A helical surface lined with alanine, serine and threonine is a hard place for a binder to hold. Its side chains are short, so there are few deep pockets, and every small polar group that is covered must give up water. The target here is a chemotaxis protein from Bacillota, possibly one domain of it; such proteins help bacteria steer along chemical gradients. The binder is a nanobody, which reaches its target mainly through three loops, CDR1 to CDR3. Every structure and every verdict on binding below is computed; nothing has been measured.

Target sequence: MTKEDQAFLDRITAYINKKSINSDPNQRATATTSQQIDKLKPIFMKIANEDGCEISDVLVRYMDLSSQAAAEKAAREQADTVDLGSLLKM

Starting nanobody, the first template: QVQLVESGGGLVQAGGSLRLSCAASGSISNFYSMGWYRQAPGKERELVAAIILFIDRTYYADSVKGRFTISRDNAKNTVYLQMNSLKPEDTAVYYCAAHRLIDPNPYWGQGTQVTVSS

Computed backbone of the complex, before any changes:
Amino acid sequence: MTKEDQAFLDRITAYINKKSINSDPNQRATATTSQQIDKLKPIFMKIANEDGCEISDVLVRYMDLSSQAAAEKAAREQADTVDLGSLLKM
Amino acid sequence: QVQLVESGGGLVQAGGSLRLSCAASGSISNFYSMGWYRQAPGKERELVAAIILFIDRTYYADSVKGRFTISRDNAKNTVYLQMNSLKPEDTAVYYCAAHRLIDPNPYWGQGTQVTVSS
């Protein structure tokens, strides 16, 4: 993932945290994708205006990069667990 | 609380086919995407295929394009990976993942082993 891609993700993640969008676990568990998009629309609109593109382009990019970031995080956690287990055998 | 259960893994000869299933305990319409990742021993977990459920857009790793197909069945809350023309390098543990748009942490299944013999 490039520096620009990571900055894009970090900006949206910061918005989620600053606005406490995930503060209610029940709402988080039950919200539809459309309701979730509505909550993120202000940051999507801001980025789209800055980049000169459509909100749908920002949404697709966010979905793509979030999936990539999740894969990278899962790979790190697996590698750390395996390394510790190997060391403890000795 | 959402649970993902993979099934359909196993041992198959090269050139063969397998169909993986990922059943969710709740409605998959609440996820923006679901996907399949794989991890071979000593390698990083990699994205294999994903579907953006909201707009029905699919993605494939270059190594599986034309051989693997991701699909869904909303009535069964299930996502599938049809794997054709399997190669020994496809051998890995395959994980289902589901991602909500407002949650940075995906939901993971426990994984299913796929082994392709030459």

Residues are numbered sequentially along each chain. On the target, greasy residues such as Ile37, Leu59 and Met63 lie among the small ones, with charges at Arg28, Asp64 and Lys73. The starting nanobody has no reliably predicted pose, so its contacts cannot be read. Mutations enter the template only when the mutant is predicted to bind better.

## Tyr32Phe

Tyr32Phe vs. the template: predicted equivalent. This CDR1 mutation removes a hydroxyl and keeps the aromatic ring. Neither version is placed reliably against the target, so the contacts cannot say whether the hydroxyl matters. The template stays as it is.

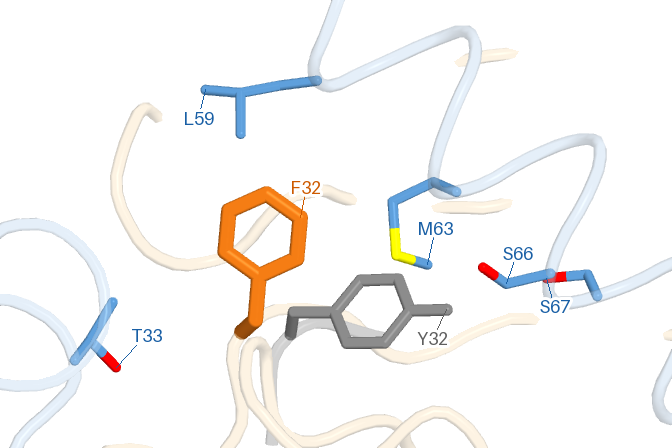
Tyr32Phe near target residues Thr33, Leu59, Met63, Ser66 and Ser67, with the old side chain in gray, the new one in orange and the target in blue. Throughout, dashed lines are the polar contacts of just the one model drawn; the text counts only contacts that most of the models share.

## Leu101Val + Ile102Arg + Pro106Glu

So here's the deal with the Leu101Val + Ile102Arg + Pro106Glu mutant: it is predicted to bind the target worse. All three mutations sit in CDR3, where they trim one greasy side chain and introduce two charges. Burying charge without a partner is usually costly, but with no dependable pose that remains a guess. The template is unchanged.

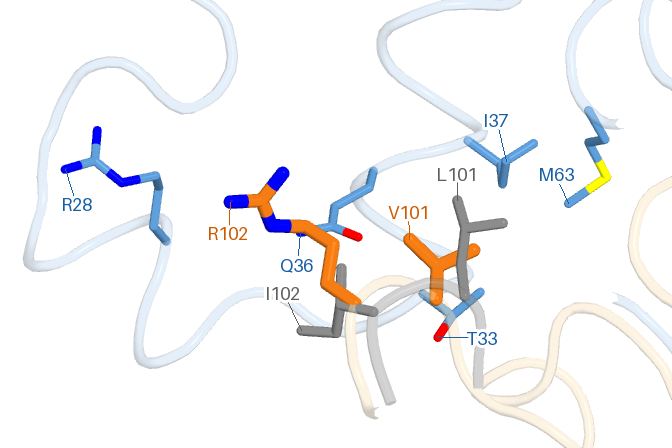
Leu101Val and Ile102Arg near target residues Arg28, Thr33, Gln36, Ile37 and Met63, with the old binder laid onto the new pose.

## Tyr32Leu + Arg57Tyr + Leu101Ile

As a result of Tyr32Leu + Arg57Tyr + Leu101Ile, predicted affinity holds. One mutation falls in each CDR: an aromatic ring becomes aliphatic, a positive charge becomes a ring, and leucine becomes its isomer. The pose is still unresolved, and opposing effects could cancel, so no single position can be judged. The template stands.

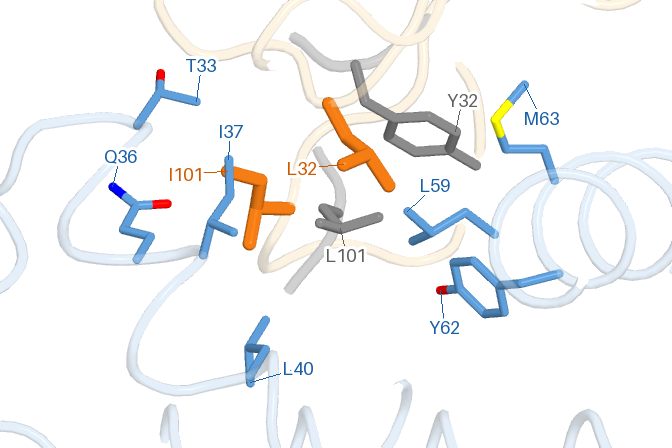
Tyr32Leu and Leu101Ile near target residues Thr33, Gln36, Ile37, Leu59, Tyr62 and Met63.

## Ile52Thr

Swapping in Ile52Thr will leave the binder, by prediction, an equally good binder of the target. Position 52 is in CDR2, and threonine is smaller and more polar than isoleucine. No trustworthy contacts exist before or after, so the tie says little about the chemistry wanted here. Ile52 remains in the template.

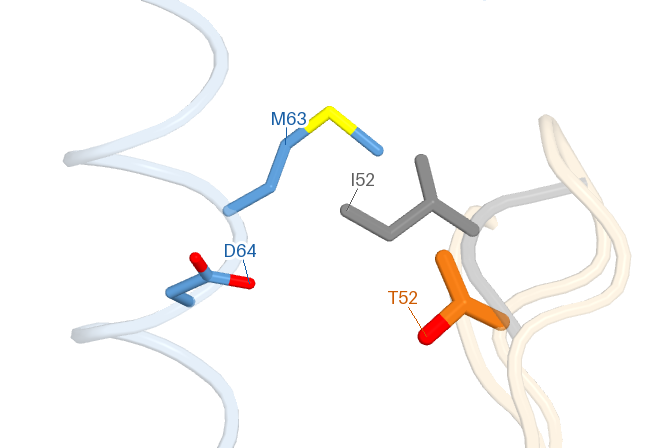
Ile52Thr near target residues Met63 and Asp64.

## Tyr32Arg + Leu101Tyr + Ile102His

Tyr32Arg + Leu101Tyr + Ile102His vs. the template: predicted weaker. CDR1 gains a positive charge, while CDR3 trades two aliphatic side chains for a phenol and an imidazole. The mutant is more polar overall, which may not suit the site's greasy patches, but no reliable pose confirms this. The template carries on unaltered.

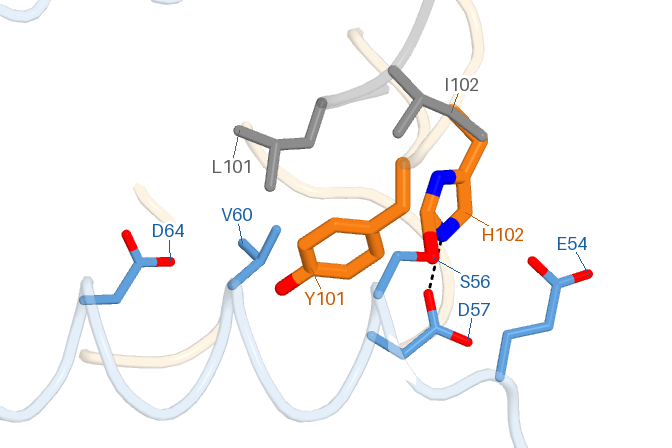
Leu101Tyr and Ile102His near target residues Glu54, Ser56, Asp57, Val60 and Asp64, with the old binder laid onto the new pose.

## Asn30Ile

So here's the deal with the Asn30Ile mutant: it is predicted to bind the target far better. This single CDR1 mutation replaces a polar amide with a branched aliphatic chain. The complex now has a readable pose, in which Ile30 packs against the target's Thr30 while its backbone hydrogen-bonds to Gln36. A likely reason is that a greasy side chain suits this shallow surface better than an amide does. Ile30 joins the template.

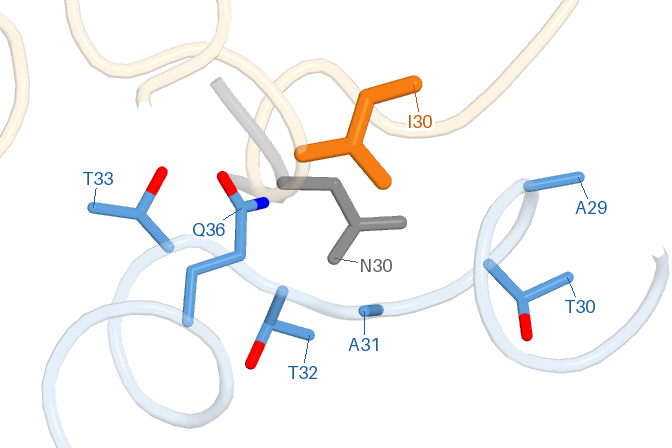
Asn30Ile near target residues Ala29, Thr30, Ala31, Thr32, Thr33 and Gln36.

## Arg100Ile

As a result of Arg100Ile, predicted affinity decreases. In the template, the side chain of this CDR3 arginine hydrogen-bonds to the backbone of the target's Arg28 and Ala31. Ile100 packs on Arg28 instead, and neighboring Ile102 loses its own backbone hydrogen bond to Arg28. An aliphatic side chain cannot hydrogen-bond, so the lost polar contacts probably contribute, even though Ile30 now also touches Ala29 and Ala31. Arg100 stays.

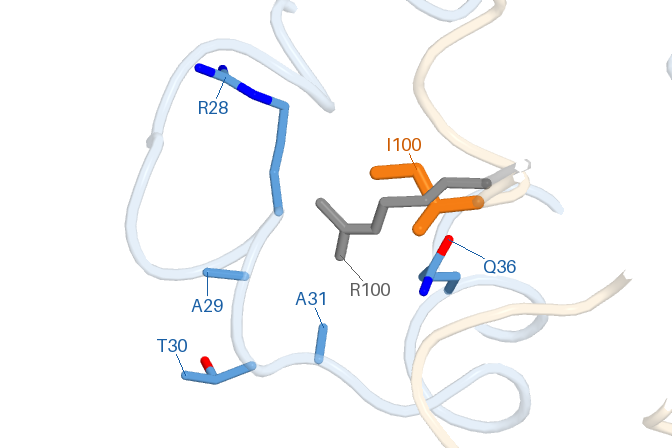
Arg100Ile near target residues Arg28, Ala29, Thr30, Ala31 and Gln36.

## Arg57Leu + Arg100Gln + Ile102Leu

Swapping in Arg57Leu + Arg100Gln + Ile102Leu will leave the binder a weaker binder of the target, according to the prediction. Arg57, in CDR2, has only a marginal contact in the template, and so does Leu57. In CDR3, Gln100 keeps the bond to Arg28's backbone but not the one to Ala31's. Leu102 still packs on Gln36 and Leu40, yet its backbone bonds to Arg28 and Gln36 are gone. Those losses may explain the drop, though the three mutations cannot be separated. The template is kept.

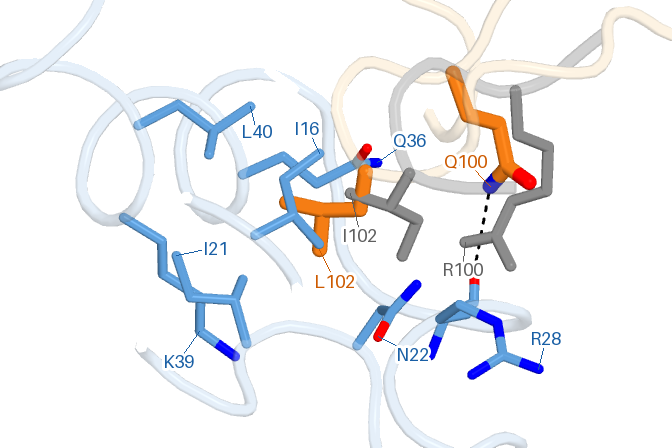
Arg100Gln and Ile102Leu near target residues Ile21, Asn22, Arg28, Gln36, Lys39 and Leu40.

## Phe54Tyr

Phe54Tyr vs. the template: predicted equivalent. Phe54, in CDR2, packs on the target's Thr33 and Ile37, and Tyr54 does the same. The added hydroxyl finds no new partner, so it is reasonable that the shared ring does the work in both. Phe54 remains in the template.

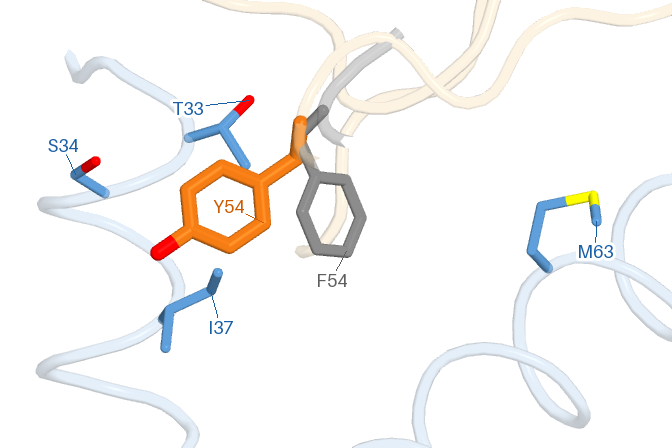
Phe54Tyr near target residues Thr33, Ser34, Ile37 and Met63.

## Tyr32Trp + Pro104Gln + Asn105Leu

So here's the deal with the Tyr32Trp + Pro104Gln + Asn105Leu mutant: it is predicted to bind the target far worse. In the template, Tyr32 packs on Met63 and Asn105 hydrogen-bonds to Lys73, while Pro104 has no steady contact. The mutant loses its reliable pose altogether. Leu105 cannot replace a side-chain hydrogen bond to lysine, which may be part of the cost, but the blame is shared. None of the three mutations is kept.

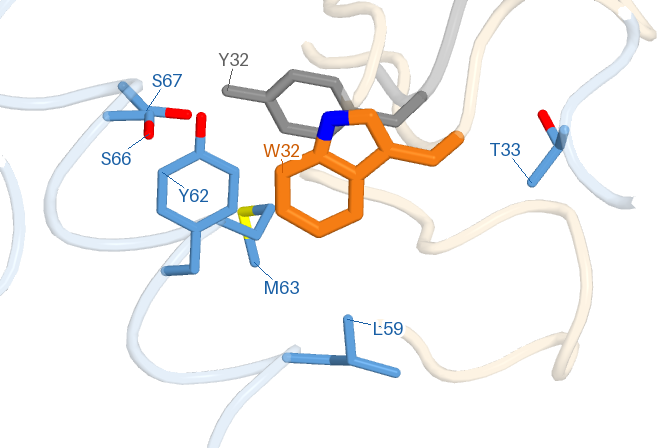
Tyr32Trp near target residues Thr33, Leu59, Tyr62, Met63, Ser66 and Ser67.

## Phe54Val + Ile102Asn + Asp103Thr

As a result of Phe54Val + Ile102Asn + Asp103Thr, predicted affinity decreases. Val54 keeps its packing on Thr33 and Ile37, with a smaller side chain. Asn102 gains a side-chain bond to Arg28's backbone but no longer packs on Arg28 or Leu40. Residue 103 has only slight contact either way, and Leu101 loses a backbone bond to Tyr62. Reduced greasy contact is a plausible cause, shared among the mutations. The template holds.

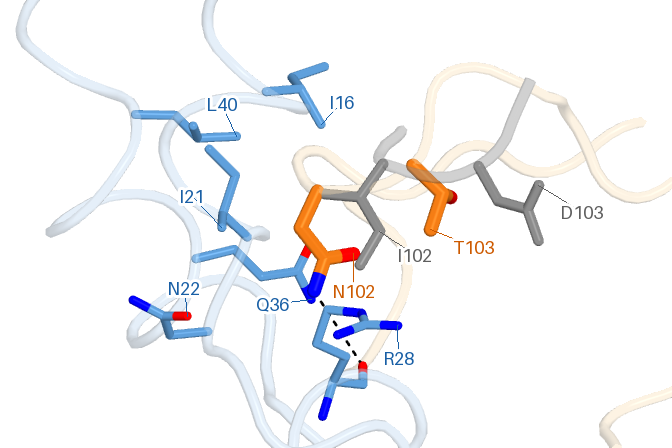
Ile102Asn and Asp103Thr near target residues Ile16, Ile21, Asn22, Arg28, Gln36 and Leu40.

## Ile30Val + Arg57Gln + Ile102His

Swapping in Ile30Val + Arg57Gln + Ile102His will leave the binder a weaker binder of the target, the prediction says. Val30 keeps the backbone bond to Gln36 but loses the packing on Thr30. His102 still packs on Gln36 and Leu40, but its contacts with Arg28 disappear. Gln57 makes only marginal contact, as Arg57 did. Both CDR1 and CDR3 give up packing, which probably hurts, but the shares are unknown. The template does not change.

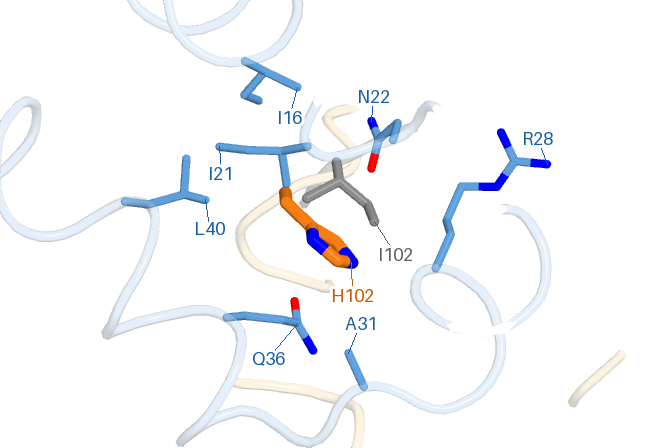
Ile102His near target residues Ile21, Asn22, Arg28, Ala31, Gln36 and Leu40.

## Ile30Ser + Arg57Met + His99Arg

Ile30Ser + Arg57Met + His99Arg vs. the template: predicted far weaker. Ser30 is small and polar where Ile30 packed on Thr30. Arg57 and His99 had only light contacts to lose, with Val60 and Ala70. No dependable pose survives. Loss of the greasy side chain at 30 is a reasonable suspect, but this mutant does not isolate it. All three mutations are dropped.

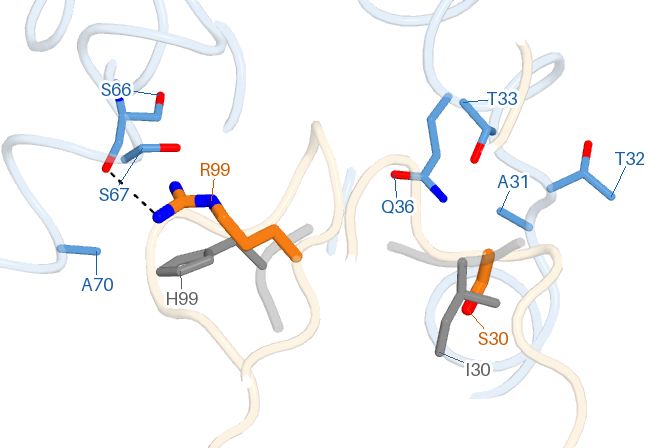
Ile30Ser and His99Arg near target residues Ala31, Thr32, Thr33, Gln36, Ser66, Ser67 and Ala70.

## Ile30Arg + Tyr32Phe + Arg100Ala

So here's the deal with the Ile30Arg + Tyr32Phe + Arg100Ala mutant: it is predicted to bind the target worse. The side chain of Arg30 bonds to the backbone of Arg28 and Ala29, and Phe32 packs on Met63 and Ser66. Ala100, however, loses both of Arg100's hydrogen bonds. Bringing a positive charge close to the target's Arg28 may also be unfavorable. The causes cannot be untangled, and the template stays.

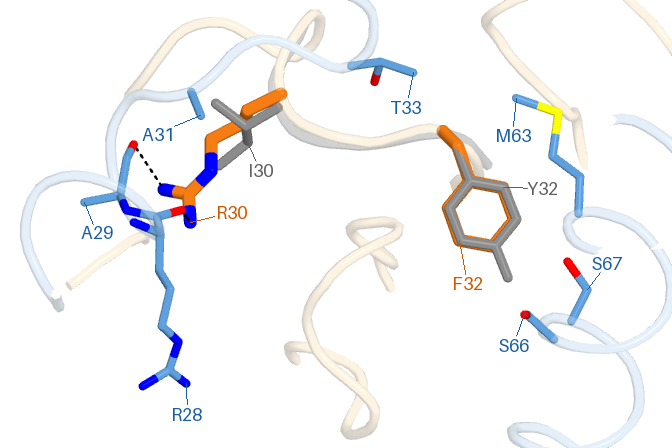
Ile30Arg and Tyr32Phe near target residues Arg28, Ala29, Ala31, Thr33, Met63, Ser66 and Ser67.

## Tyr32Trp

As a result of Tyr32Trp, predicted affinity decreases. Tested alone, Trp32 actually touches more of the target than Tyr32 does: it packs on Thr33, Tyr62 and Met63, and its backbone bonds to Thr33. Meanwhile Ile102 trades its backbone bond to Arg28 for one to Asn22. The contacts do not clearly explain the loss; the larger ring may simply fit less well. Tyr32 is retained.

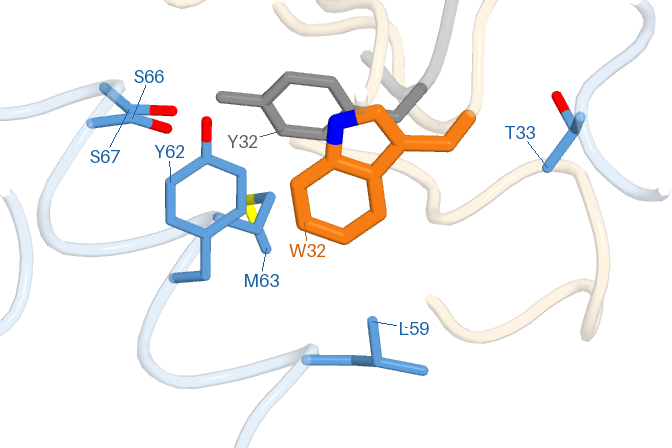
Tyr32Trp near target residues Thr33, Leu59, Tyr62, Met63, Ser66 and Ser67.

## His99Arg + Arg100Ala + Asp103Glu

Swapping in His99Arg + Arg100Ala + Asp103Glu will leave the binder a stronger binder of the target, by prediction. Arg99 packs on Ser66 and Ala70, where His99 made only slight contact. Glu103 forms a salt bridge with the target's Arg28, which Asp103 scarcely reached. Ala100 again forfeits Arg100's hydrogen bonds, so the gains at its neighbors presumably outweigh that loss. The credit belongs to the set, and all three mutations join Ile30 in the template.

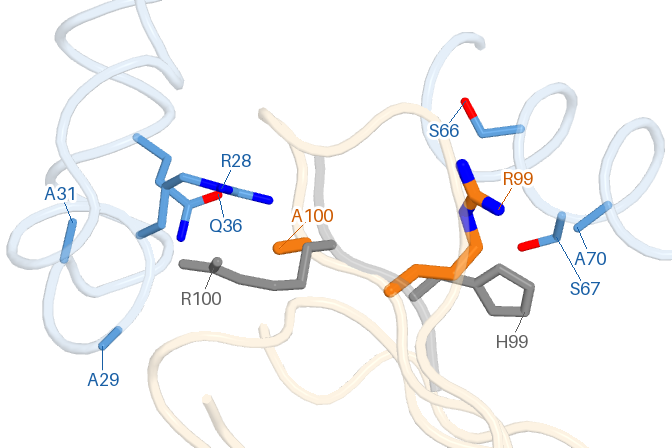
His99Arg and Arg100Ala near target residues Arg28, Ala29, Ala31, Gln36, Ser66, Ser67 and Ala70.

## Ile52Asn

Ile52Asn vs. the template: predicted far stronger. Oddly, this CDR2 mutation gives up packing on Met63, and Asn52 itself makes only slight contact. The gains appear in CDR1: Tyr32 hydrogen-bonds to Ser67, and Ile30 now packs on Ala31 too. The benefit may therefore be indirect, but the contacts do not show how asparagine brings it about. Asn52 enters the template.

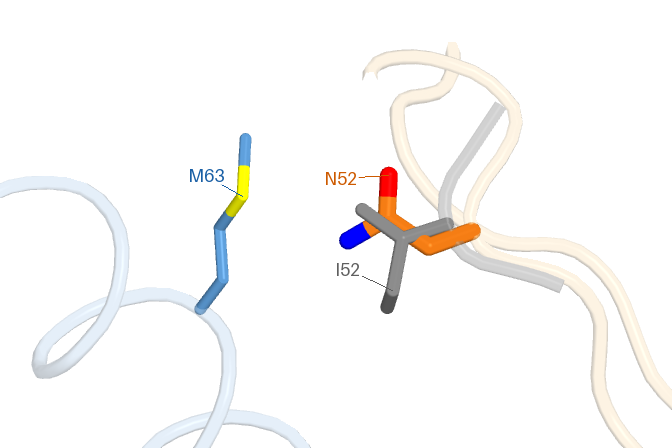
Ile52Asn near target residue Met63.

## Ala100Tyr + Leu101His + Ile102His

So here's the deal with the Ala100Tyr + Leu101His + Ile102His mutant: it is predicted to bind the target far worse. In the template, Leu101 packs on Thr33, Gln36, Ile37, Leu59, Tyr62 and Met63, and Ile102 covers Ile21, Asn22, Gln36 and Leu40. The mutant has no reliable pose. Putting two polar imidazoles in place of these greasy side chains is a likely cause, though Tyr100 may share the blame. The template is untouched.

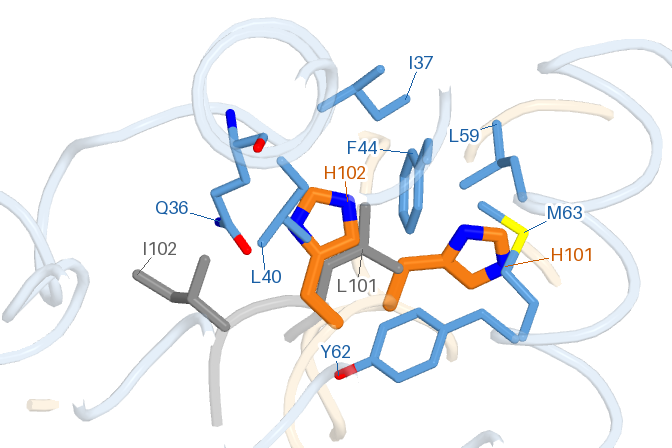
Leu101His and Ile102His near target residues Gln36, Ile37, Leu40, Leu59, Tyr62 and Met63, with the mutant laid onto the earlier design's pose.

## Ile30Gln

As a result of Ile30Gln, predicted affinity decreases. Ile30 packs on Ala29, Thr30 and Ala31; Gln30 loses all three contacts and keeps only the backbone bond to Gln36. Since that bond survives, the lost greasy packing is the likeliest reason. Ile30 stays.

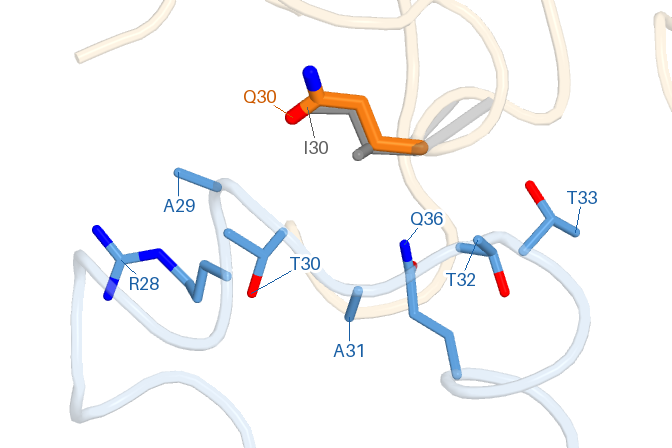
Ile30Gln near target residues Arg28, Ala29, Thr30, Ala31, Thr32, Thr33 and Gln36.

## What this target wants from a binder

The best design carries Asn30Ile + Ile52Asn + His99Arg + Arg100Ala + Asp103Glu and is predicted to bind far better than the starting nanobody.

Final sequence: QVQLVESGGGLVQAGGSLRLSCAASGSISIFYSMGWYRQAPGKERELVAAINLFIDRTYYADSVKGRFTISRDNAKNTVYLQMNSLKPEDTAVYYCAARALIEPNPYWGQGTQVTVSS

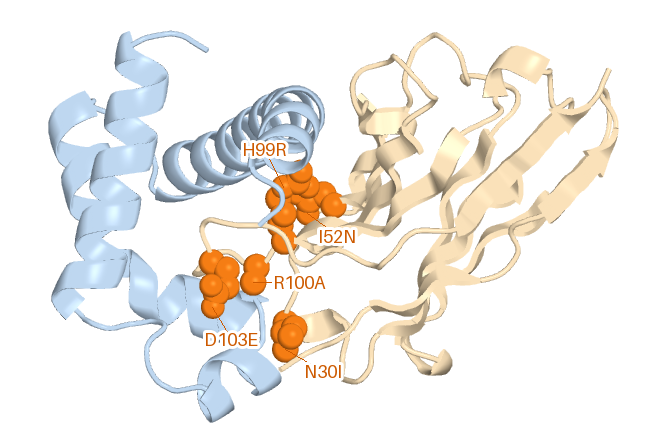
The whole final complex, with the target in pale blue, the binder in pale orange and the changed side chains as orange spheres.

The predictions favor a greasy center with polar contacts around it. Position 30 gives the clearest lesson: isoleucine beats both asparagine and glutamine in single swaps, and mutants carrying valine, serine or arginine there also fall, though in company. Leu101 and Ile102 cover the target's aliphatic patch. Polar replacements at either appear only in weaker combinations, so keeping both is prudent rather than proven.

Position 32 favors tyrosine over tryptophan; phenylalanine ties, but only in the unresolved starting design. Position 54 needs an aromatic ring, and phenylalanine and tyrosine serve equally well. Asparagine at 52 helps greatly, for reasons the contacts leave open.

At the edges, charge should meet its opposite: Glu103 with the target's Arg28, and Arg57 with Asp64 in the final model. Arg99 lies along Ser67 and Ala70, and Asn105 bonds to Lys73. Position 100 is less settled: isoleucine alone weakens binding, yet alanine is accepted alongside Arg99 and Glu103. What to avoid, on these predictions, is polarity at 30, extra bulk at 32, and histidines in the greasy center of CDR3.